# Mutating a nanobody against quinol monooxygenase YgiN

The target is quinol monooxygenase YgiN from Flavobacteriaceae, or possibly one domain of it.

Target sequence: MKKTIIAHFNVKEAKTTAFLKITKALVKDSNTEIGCITYRFFKEIDRENNYVIYEKYDNESAIEIHNNSKHFQRFIEAVPALLTKEPIIEIF

Starting nanobody, numbered sequentially along the chain: QVQLVESGGGLVQAGDSLRLSCAASGRTVFIPELGWFRQAPGKERERVASINGIDGSTDYADSVKGRFTISRDNAKRTLYLQMNTLKPEDTAVYYCAARSLLGRLYWGQGTQVTVSS

Backbone model:
Amino acid sequence: MKKTIIAHFNVKEAKTTAFLKITKALVKDSNTEIGCITYRFFKEIDRENNYVIYEKYDNESAIEIHNNSKHFQRFIEAVPALLTKEPIIEIF
Amino acid sequence: QVQLVESGGGLVQAGDSLRLSCAASGRTVFIPELGWFRQAPGKERERVASINGIDGSTDYADSVKGRFTISRDNAKRTLYLQMNTLKPEDTAVYYCAARSLLGRLYWGQGTQVTVSS
């Protein structure tokens, strides 16, 4: 079954440029994955330092492929230093 | 928040096998590391086995290598510890643990394993 993931991030103000750079690279590469239907990156208009990644996949196997990818691994290694709190992940 | 619940503990004889389960519930937080720890009476809690949530690689304490196997079922959100050839020295409370992206640890309440001779 198709799966939708919404990931919420709150970013340290001084780290916004670094966050945007690594996240744009993640989005570009994620959209090349066969089982990734969409991978979109948004900023919340009226709440500073809040960002959302909207992801949709063909099935759970596609999510596993994404999670094991080099581009996701690089993101996960870099992003903790850039965040104020744990990301919030919603799966539908 | 993530909630972890262990099951499968009990009283067994040396040489027996036992399989522990750890069910995850609650909000799905990204968990790059999952593991089993144990604490024997009067001793510090020690790591038994871990599994990398990203690439699936595993690591084991020397005392359990070759006897214990960690695994998981992502669809069921469940972590397992298969314990073969149990020894009285394996007697402990076994805890399931998860480490979040920012390093926060989540612990289960533990399940007792008692191995008699």

All structures and effects on binding described here are a model's predictions, and none has been measured.

## 1. F30M and L102A

With F30M in CDR1 and L102A in CDR3, predicted affinity decreases. In the starting nanobody, F30 rests against the target's helical F72 and I76. L102 lies against target P80, K85 and E86, and its backbone hydrogen-bonds to E86. Methionine gives up the aromatic ring and alanine most of the leucine side chain, so either could weaken the packing. The mutant has no reliable docking position, and the starting design remains the parent sequence.

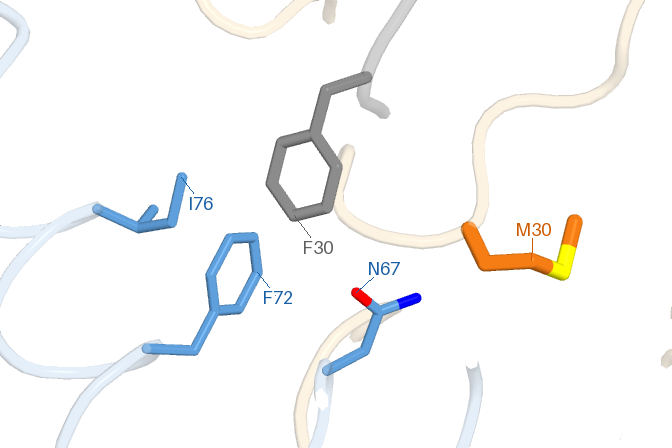
F30M laid onto the parent's pose, with the old side chain in gray, the new one in orange and target N67, F72 and I76 in blue. Here and below, any dashes link polar atoms that lie close in one sampled model; the text follows the consensus of the predictions, so the two can differ.

## 2. V29I and D55N

The mutant carrying V29I in CDR1 and D55N in CDR2 is predicted to bind more tightly. V29 only grazes target E86, whereas the longer isoleucine brushes P87, I88 and I89, a nonpolar stretch that should suit it. At binder position 55, asparagine removes a negative charge and keeps the same faint contact with target N68 and Q73. Such light contacts do not reveal which mutation matters. Both enter the parent sequence.

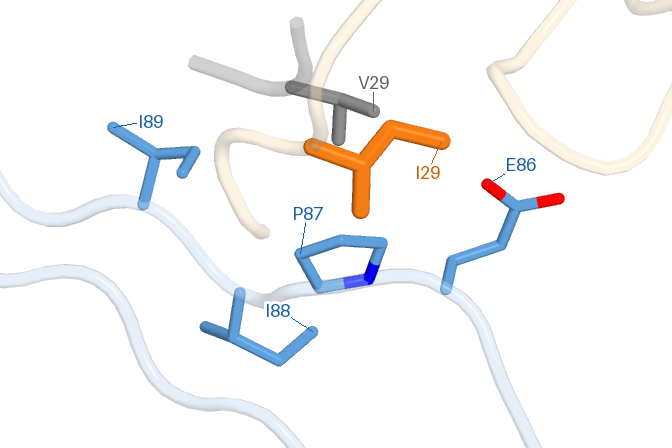
V29I beside target E86, P87, I88 and I89.

## 3. S100R and L101Q

Predicted affinity falls sharply when CDR3 takes S100R and L101Q. In the parent sequence, S100 hydrogen-bonds to target E86, while L101 sits against target P80 and P87 and bonds to E86 through its backbone. Arginine could in principle pair with the glutamate, but it is far longer than serine, and glutamine brings a polar amide to the nonpolar proline rings. The model cannot place this mutant with confidence, and neither mutation is kept.

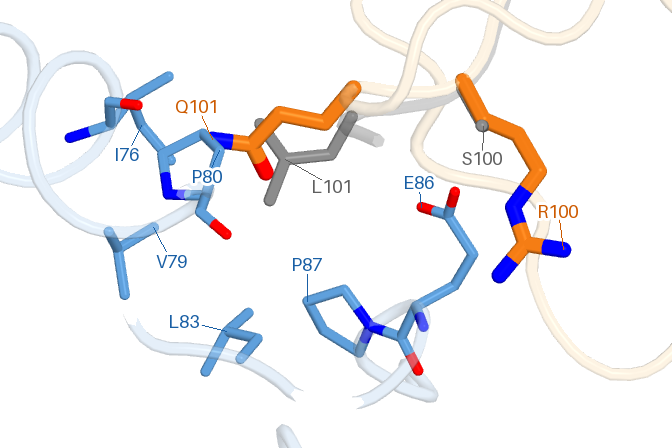
L101Q and S100R laid onto the parent's pose, near target P80, E86 and P87.

## 4. I54F and L101K

Combining I54F in CDR2 with L101K in CDR3 gives a mutant that scores far below the parent sequence. I54 shares target F72 and I76 with the binder's F30, so a phenyl ring may crowd that patch. Lysine puts a charge where leucine meets the target's prolines, probably at a cost in lost hydration. With no dependable pose, these explanations cannot be separated, and the parent sequence stands.

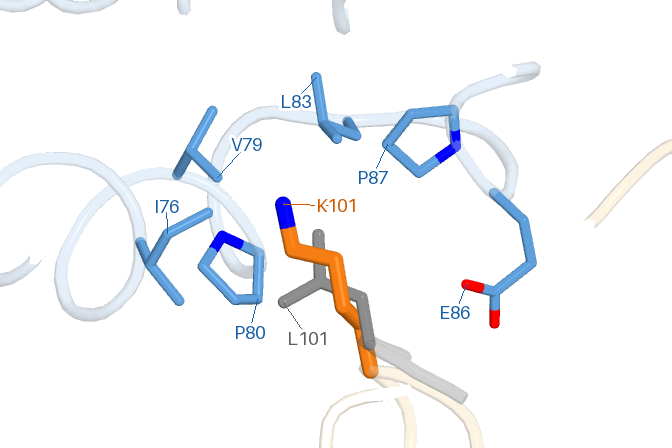
L101K laid onto the parent's pose, among target I76, V79, P80, L83 and P87.

## 5. T28D and L102N

The modelled interface deteriorates badly with T28D in CDR1 and L102N in CDR3. T28 lies against target I89 on a strand, and their backbones are hydrogen-bonded. Aspartate could still make that bond, but it sets a charge beside a hydrophobic side chain. Asparagine is close to leucine in size, yet its amide is a poor substitute against target P80. No convincing complex emerges, and both mutations are dropped.

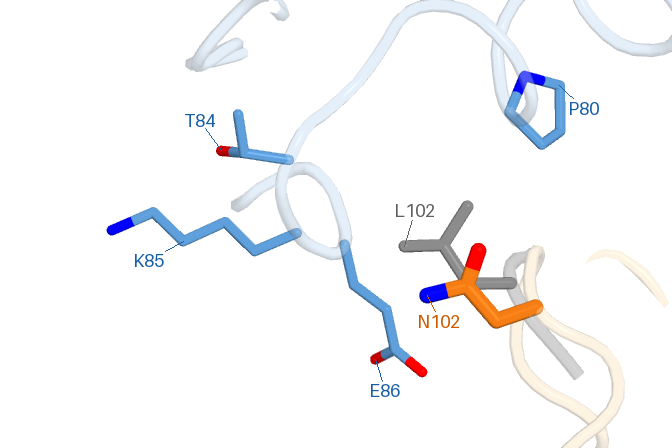
L102N next to target P80, T84, K85 and E86.

## 6. F30V and L101K

F30V in CDR1 together with L101K in CDR3 is predicted to bind much more weakly. Valine is hydrophobic, but probably too short to replace the ring against target F72 and I76. Lysine again takes away the leucine that covers target P80 and P87. Two packing sites change at once and the docking becomes uncertain, so neither mutation can take the blame alone. The parent sequence is unchanged.

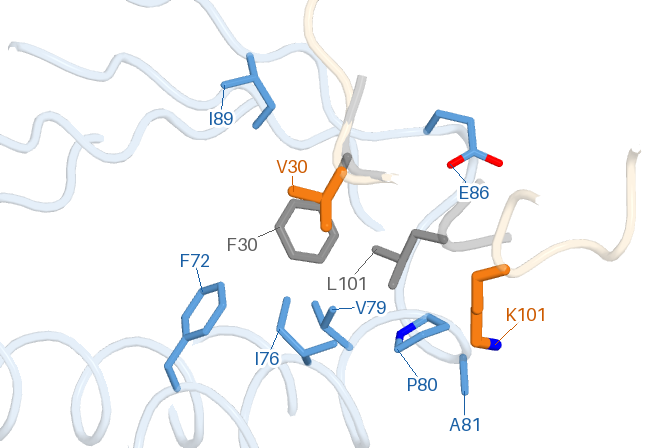
L101K and F30V laid onto the parent's pose, with target F72, I76, P80 and I89.

## 7. I54T and L101G

For I54T in CDR2 and L101G in CDR3, predicted affinity decreases steeply. Threonine keeps isoleucine's branching but offers target F72 and I76 a smaller, more polar surface. Glycine removes the side chain from the target's prolines altogether and may loosen the backbone that bonds to E86. The mutant finds no well-defined position and is set aside.

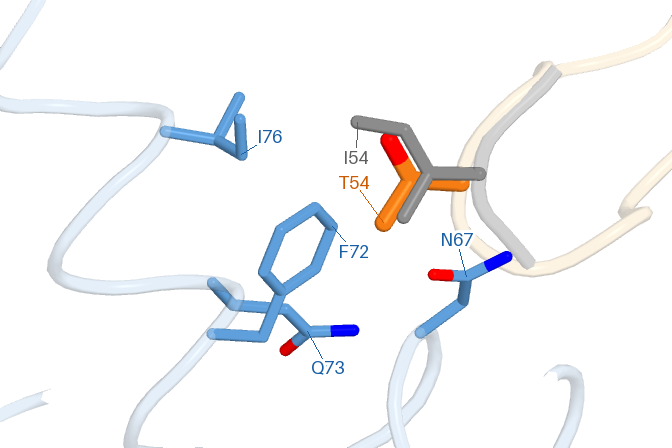
I54T laid onto the parent's pose, facing target N67, F72, Q73 and I76.

## 8. N55D and L101I

The pair N55D in CDR2 and L101I in CDR3 scores well below the parent sequence. N55D restores the starting residue at a site that only skims target N68 and Q73. L101I preserves size and hydrophobicity but moves the branch next to the backbone. Since even this mutant lacks a trustworthy pose, target P80 and P87 may need leucine's particular shape, although the returning charge could contribute. Neither mutation is retained.

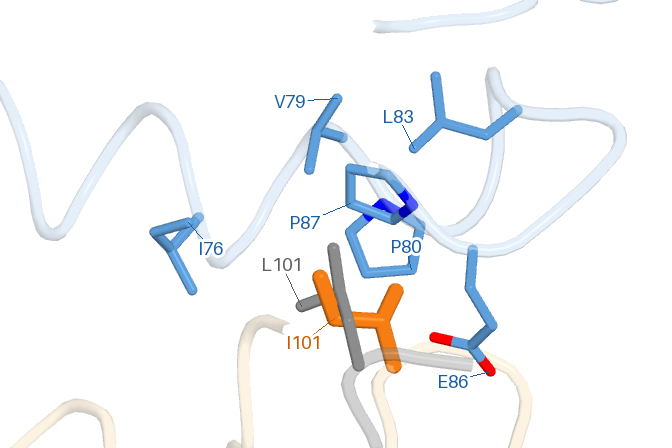
L101I among target I76, V79, P80, L83 and P87.

## 9. S100R and L101I

When S100R accompanies L101I in CDR3, predicted affinity again falls a long way. The serine that bonds to target E86 and the leucine against P80 and P87 are both replaced, and the model settles on no clear complex. Keeping position 101 hydrophobic is not enough in this pairing. Arginine's bulk, isoleucine's shape or both may be responsible, and the parent sequence stays.

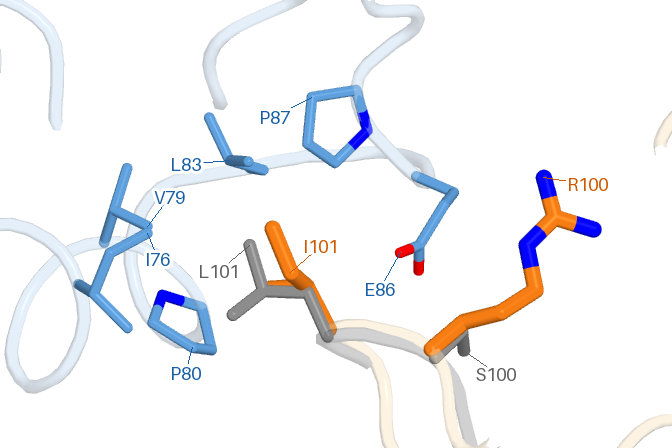
L101I and S100R near target P80, E86 and P87.

## 10. I29V and I31F

Two CDR1 mutations, I29V and I31F, leave predicted affinity about level. Valine settles against target E86, in place of isoleucine's light touch on P87, I88 and I89. Position 31 has no persistent target contact with either side chain, while the binder's F30 loses its packing against F72. The result suggests that isoleucine is not essential at position 29, though the mutations could offset each other. The parent sequence keeps both isoleucines.

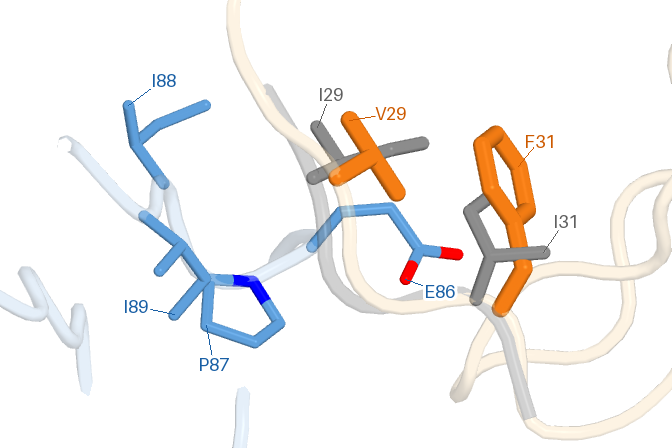
I29V and I31F, with target E86, P87, I88 and I89.

## 11. I29M and L101N

With I29M in CDR1 and L101N in CDR3, the nanobody is predicted to bind far more weakly. Methionine replaces a residue that only brushes target P87 to I89, whereas asparagine replaces one firmly seated on P80 and P87. That makes the shorter, polar residue at 101 the likelier cause, but there is no reliable pose to check it against. The mutant is discarded.

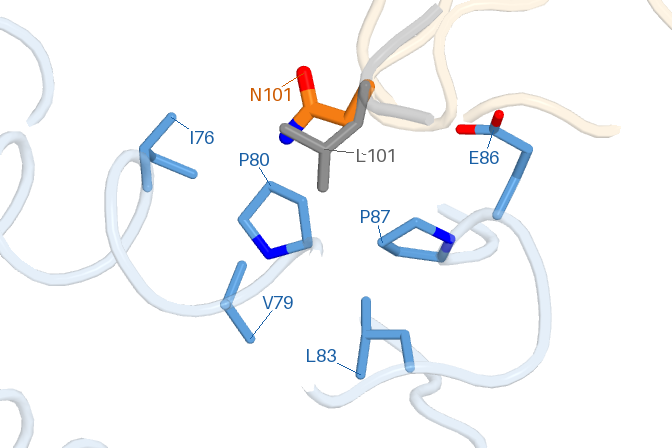
L101N laid onto the parent's pose, near target I76, P80, L83 and P87.

## 12. T28N and P32L

Predicted affinity rises with T28N and P32L, both in CDR1. Asparagine keeps threonine's backbone hydrogen bond and packing with target I89. P32 has no lasting target contact, but leucine just reaches I76. In CDR3, L101 now also lies against I76 and gives up its backbone bond to E86. Replacing the proline may let the loops close around this hydrophobic residue, although its effect is not separated from that of T28N. This mutant becomes the parent sequence.

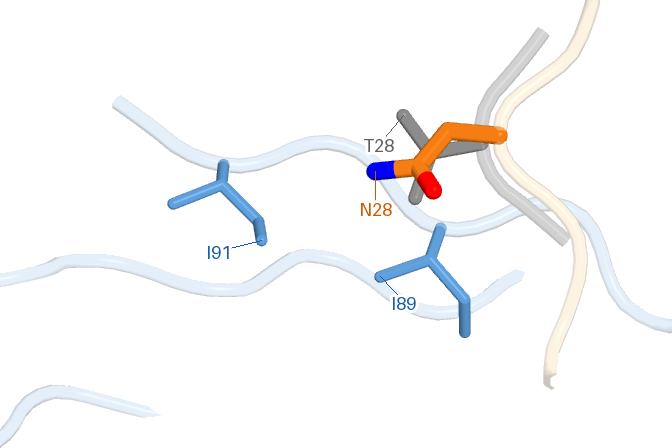
T28N alongside target I89 and I91.

## 13. N28D and I29A

The modelled interface deteriorates markedly when CDR1 carries N28D and I29A. Aspartate loses the backbone bond to target I89 and hardly reaches that residue. I29 rests on target E86 in the current parent sequence, but alanine makes no consistent contact, and the binder's I54 also comes away from I76. CDR1 seems to loosen from the target strand, perhaps through the added charge, the lost bulk or both. Neither mutation goes forward.

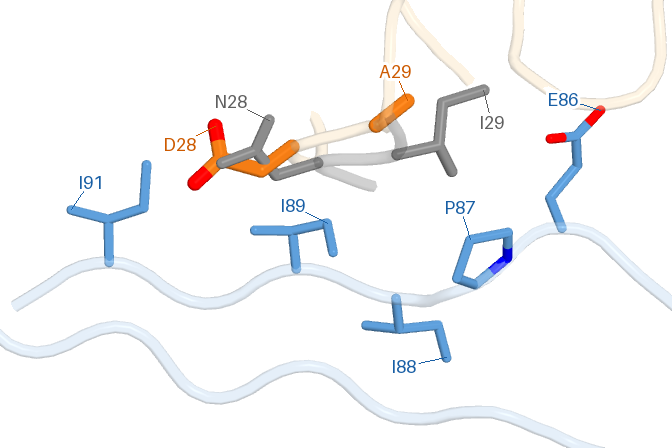
N28D and I29A beside target E86, P87, I88, I89 and I91.

## 14. S100G and L102F

The CDR3 mutant with S100G and L102F scores far below the parent sequence. Glycine has no hydroxyl and loses the hydrogen bond to target E86. Phenylalanine keeps leucine's contacts and extends them to target L83 and T84, while the binder's L101 regains its backbone bond to E86. A wider footprint thus brings no predicted benefit here, and the contacts alone do not explain so large a drop. The parent sequence is retained.

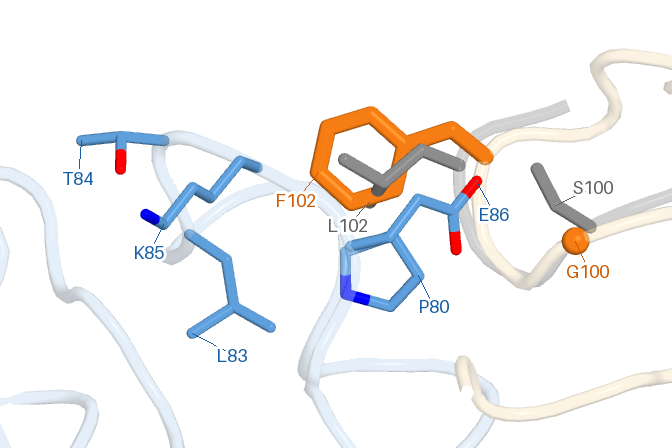
L102F and S100G by target P80, L83, T84, K85 and E86.

## 15. N55T and S100G

Predicted affinity is essentially unchanged by N55T in CDR2 and S100G in CDR3. Threonine, like asparagine, only grazes target N68. Glycine again loses the bond to target E86, but new backbone hydrogen bonds may compensate, linking binder F30 to target P87, I54 to N67 and L101 to E86. Because S100G is tolerated here, L102F looks the likelier problem in mutant 14. With no clear gain, the parent sequence stays as it is.

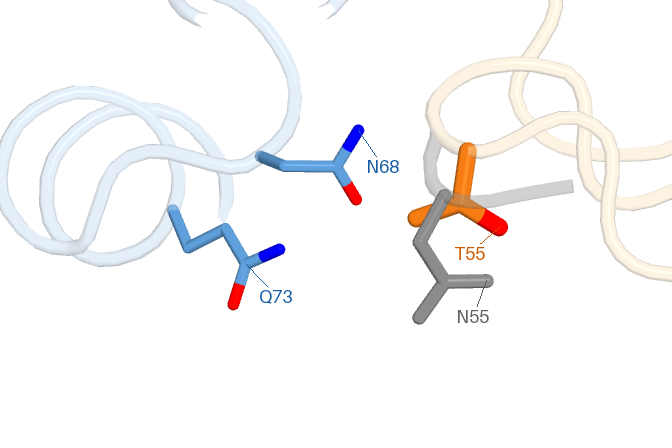
N55T near target N68 and Q73.

## 16. L101I and L102F

Putting L101I and L102F together in CDR3 makes predicted affinity decrease greatly. Isoleucine still meets target P80 and P87 but no longer reaches I76. Phenylalanine again spreads onto target L83 and T84, this time without the backbone bond to E86. Both residues are hydrophobic, so the difficulty is probably one of shape, with the early branch shortening one contact and the ring shifting the loop. Both leucines remain in the parent sequence.

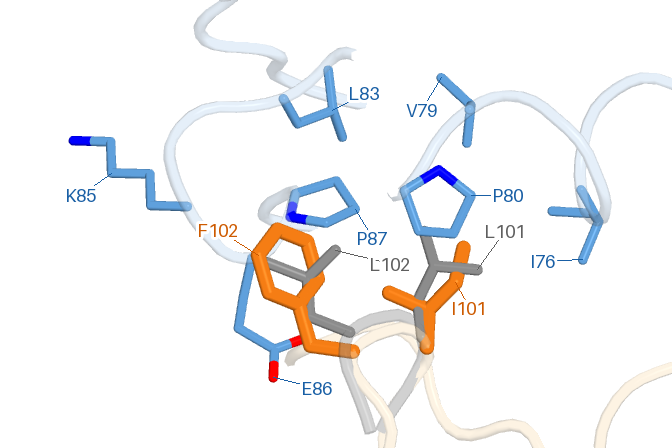
L102F and L101I against target I76, P80, L83, K85, E86 and P87.

## 17. F30Y and N55T

With F30Y in CDR1 and N55T in CDR2, predicted affinity increases. Tyrosine keeps the contact with target F72 and exchanges I76 for F9, P87 and I89, so the ring now bridges the helix and the strands. Threonine packs against target N68, which asparagine only skims, while the binder's I54 leaves I76. Mutant 15 hints that N55T does little itself, which would point to the tyrosine, but neither mutation is tested alone. Both are carried forward.

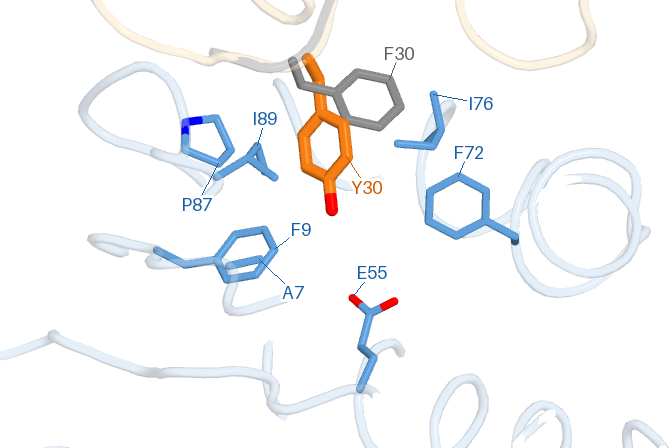
F30Y among target A7, F9, E55, F72, I76, P87 and I89.

## The final design and what the target favors

Mutant 17 is the best design overall, differing from the start by T28N, V29I, F30Y, P32L and D55T. It is predicted to bind much more tightly than the starting nanobody, with moderate confidence in the modelled interface.

Final sequence: QVQLVESGGGLVQAGDSLRLSCAASGRNIYILELGWFRQAPGKERERVASINGITGSTDYADSVKGRFTISRDNAKRTLYLQMNTLKPEDTAVYYCAARSLLGRLYWGQGTQVTVSS

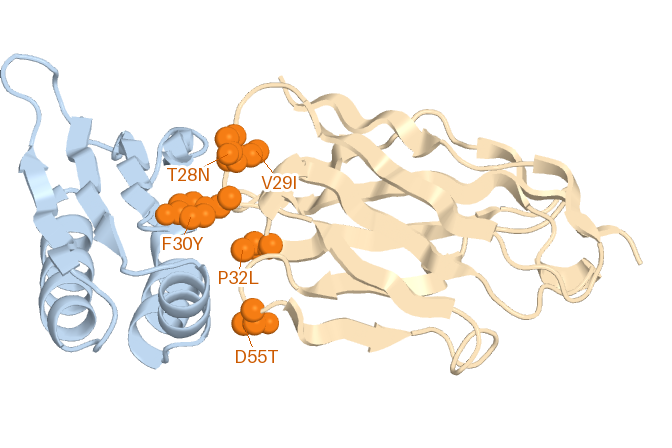
The final complex, with the target in pale blue, the nanobody in pale orange and the side chains that differ from the start as orange spheres.

The predictions favor leucine at both 101 and 102 in CDR3. L101 covers target I76, P80 and P87, while L102 lies along P80, K85 and E86 and bonds to E86 through its backbone. Every mutant that replaces either leucine scores below its parent, though always with a second mutation present. Charged, polar, tiny and differently shaped hydrophobic residues are all best avoided there. Position 100 suits a small residue, with serine supplying a hydrogen bond to E86, and arginine appears only in poorly scoring mutants.

In CDR1, the models favor an aromatic residue at 30, with tyrosine reaching target F9, F72, P87 and I89. Position 28 does best with a neutral polar residue whose backbone pairs with target I89, while both mutants with aspartate there score poorly. R27 rests on target I88 but is never varied. Isoleucine or valine suits 29, and leucine at 32 belongs to a favored pair. In CDR2, the preference is for isoleucine at 54, against target N67 and F72, and a small uncharged residue at 55 beside N68.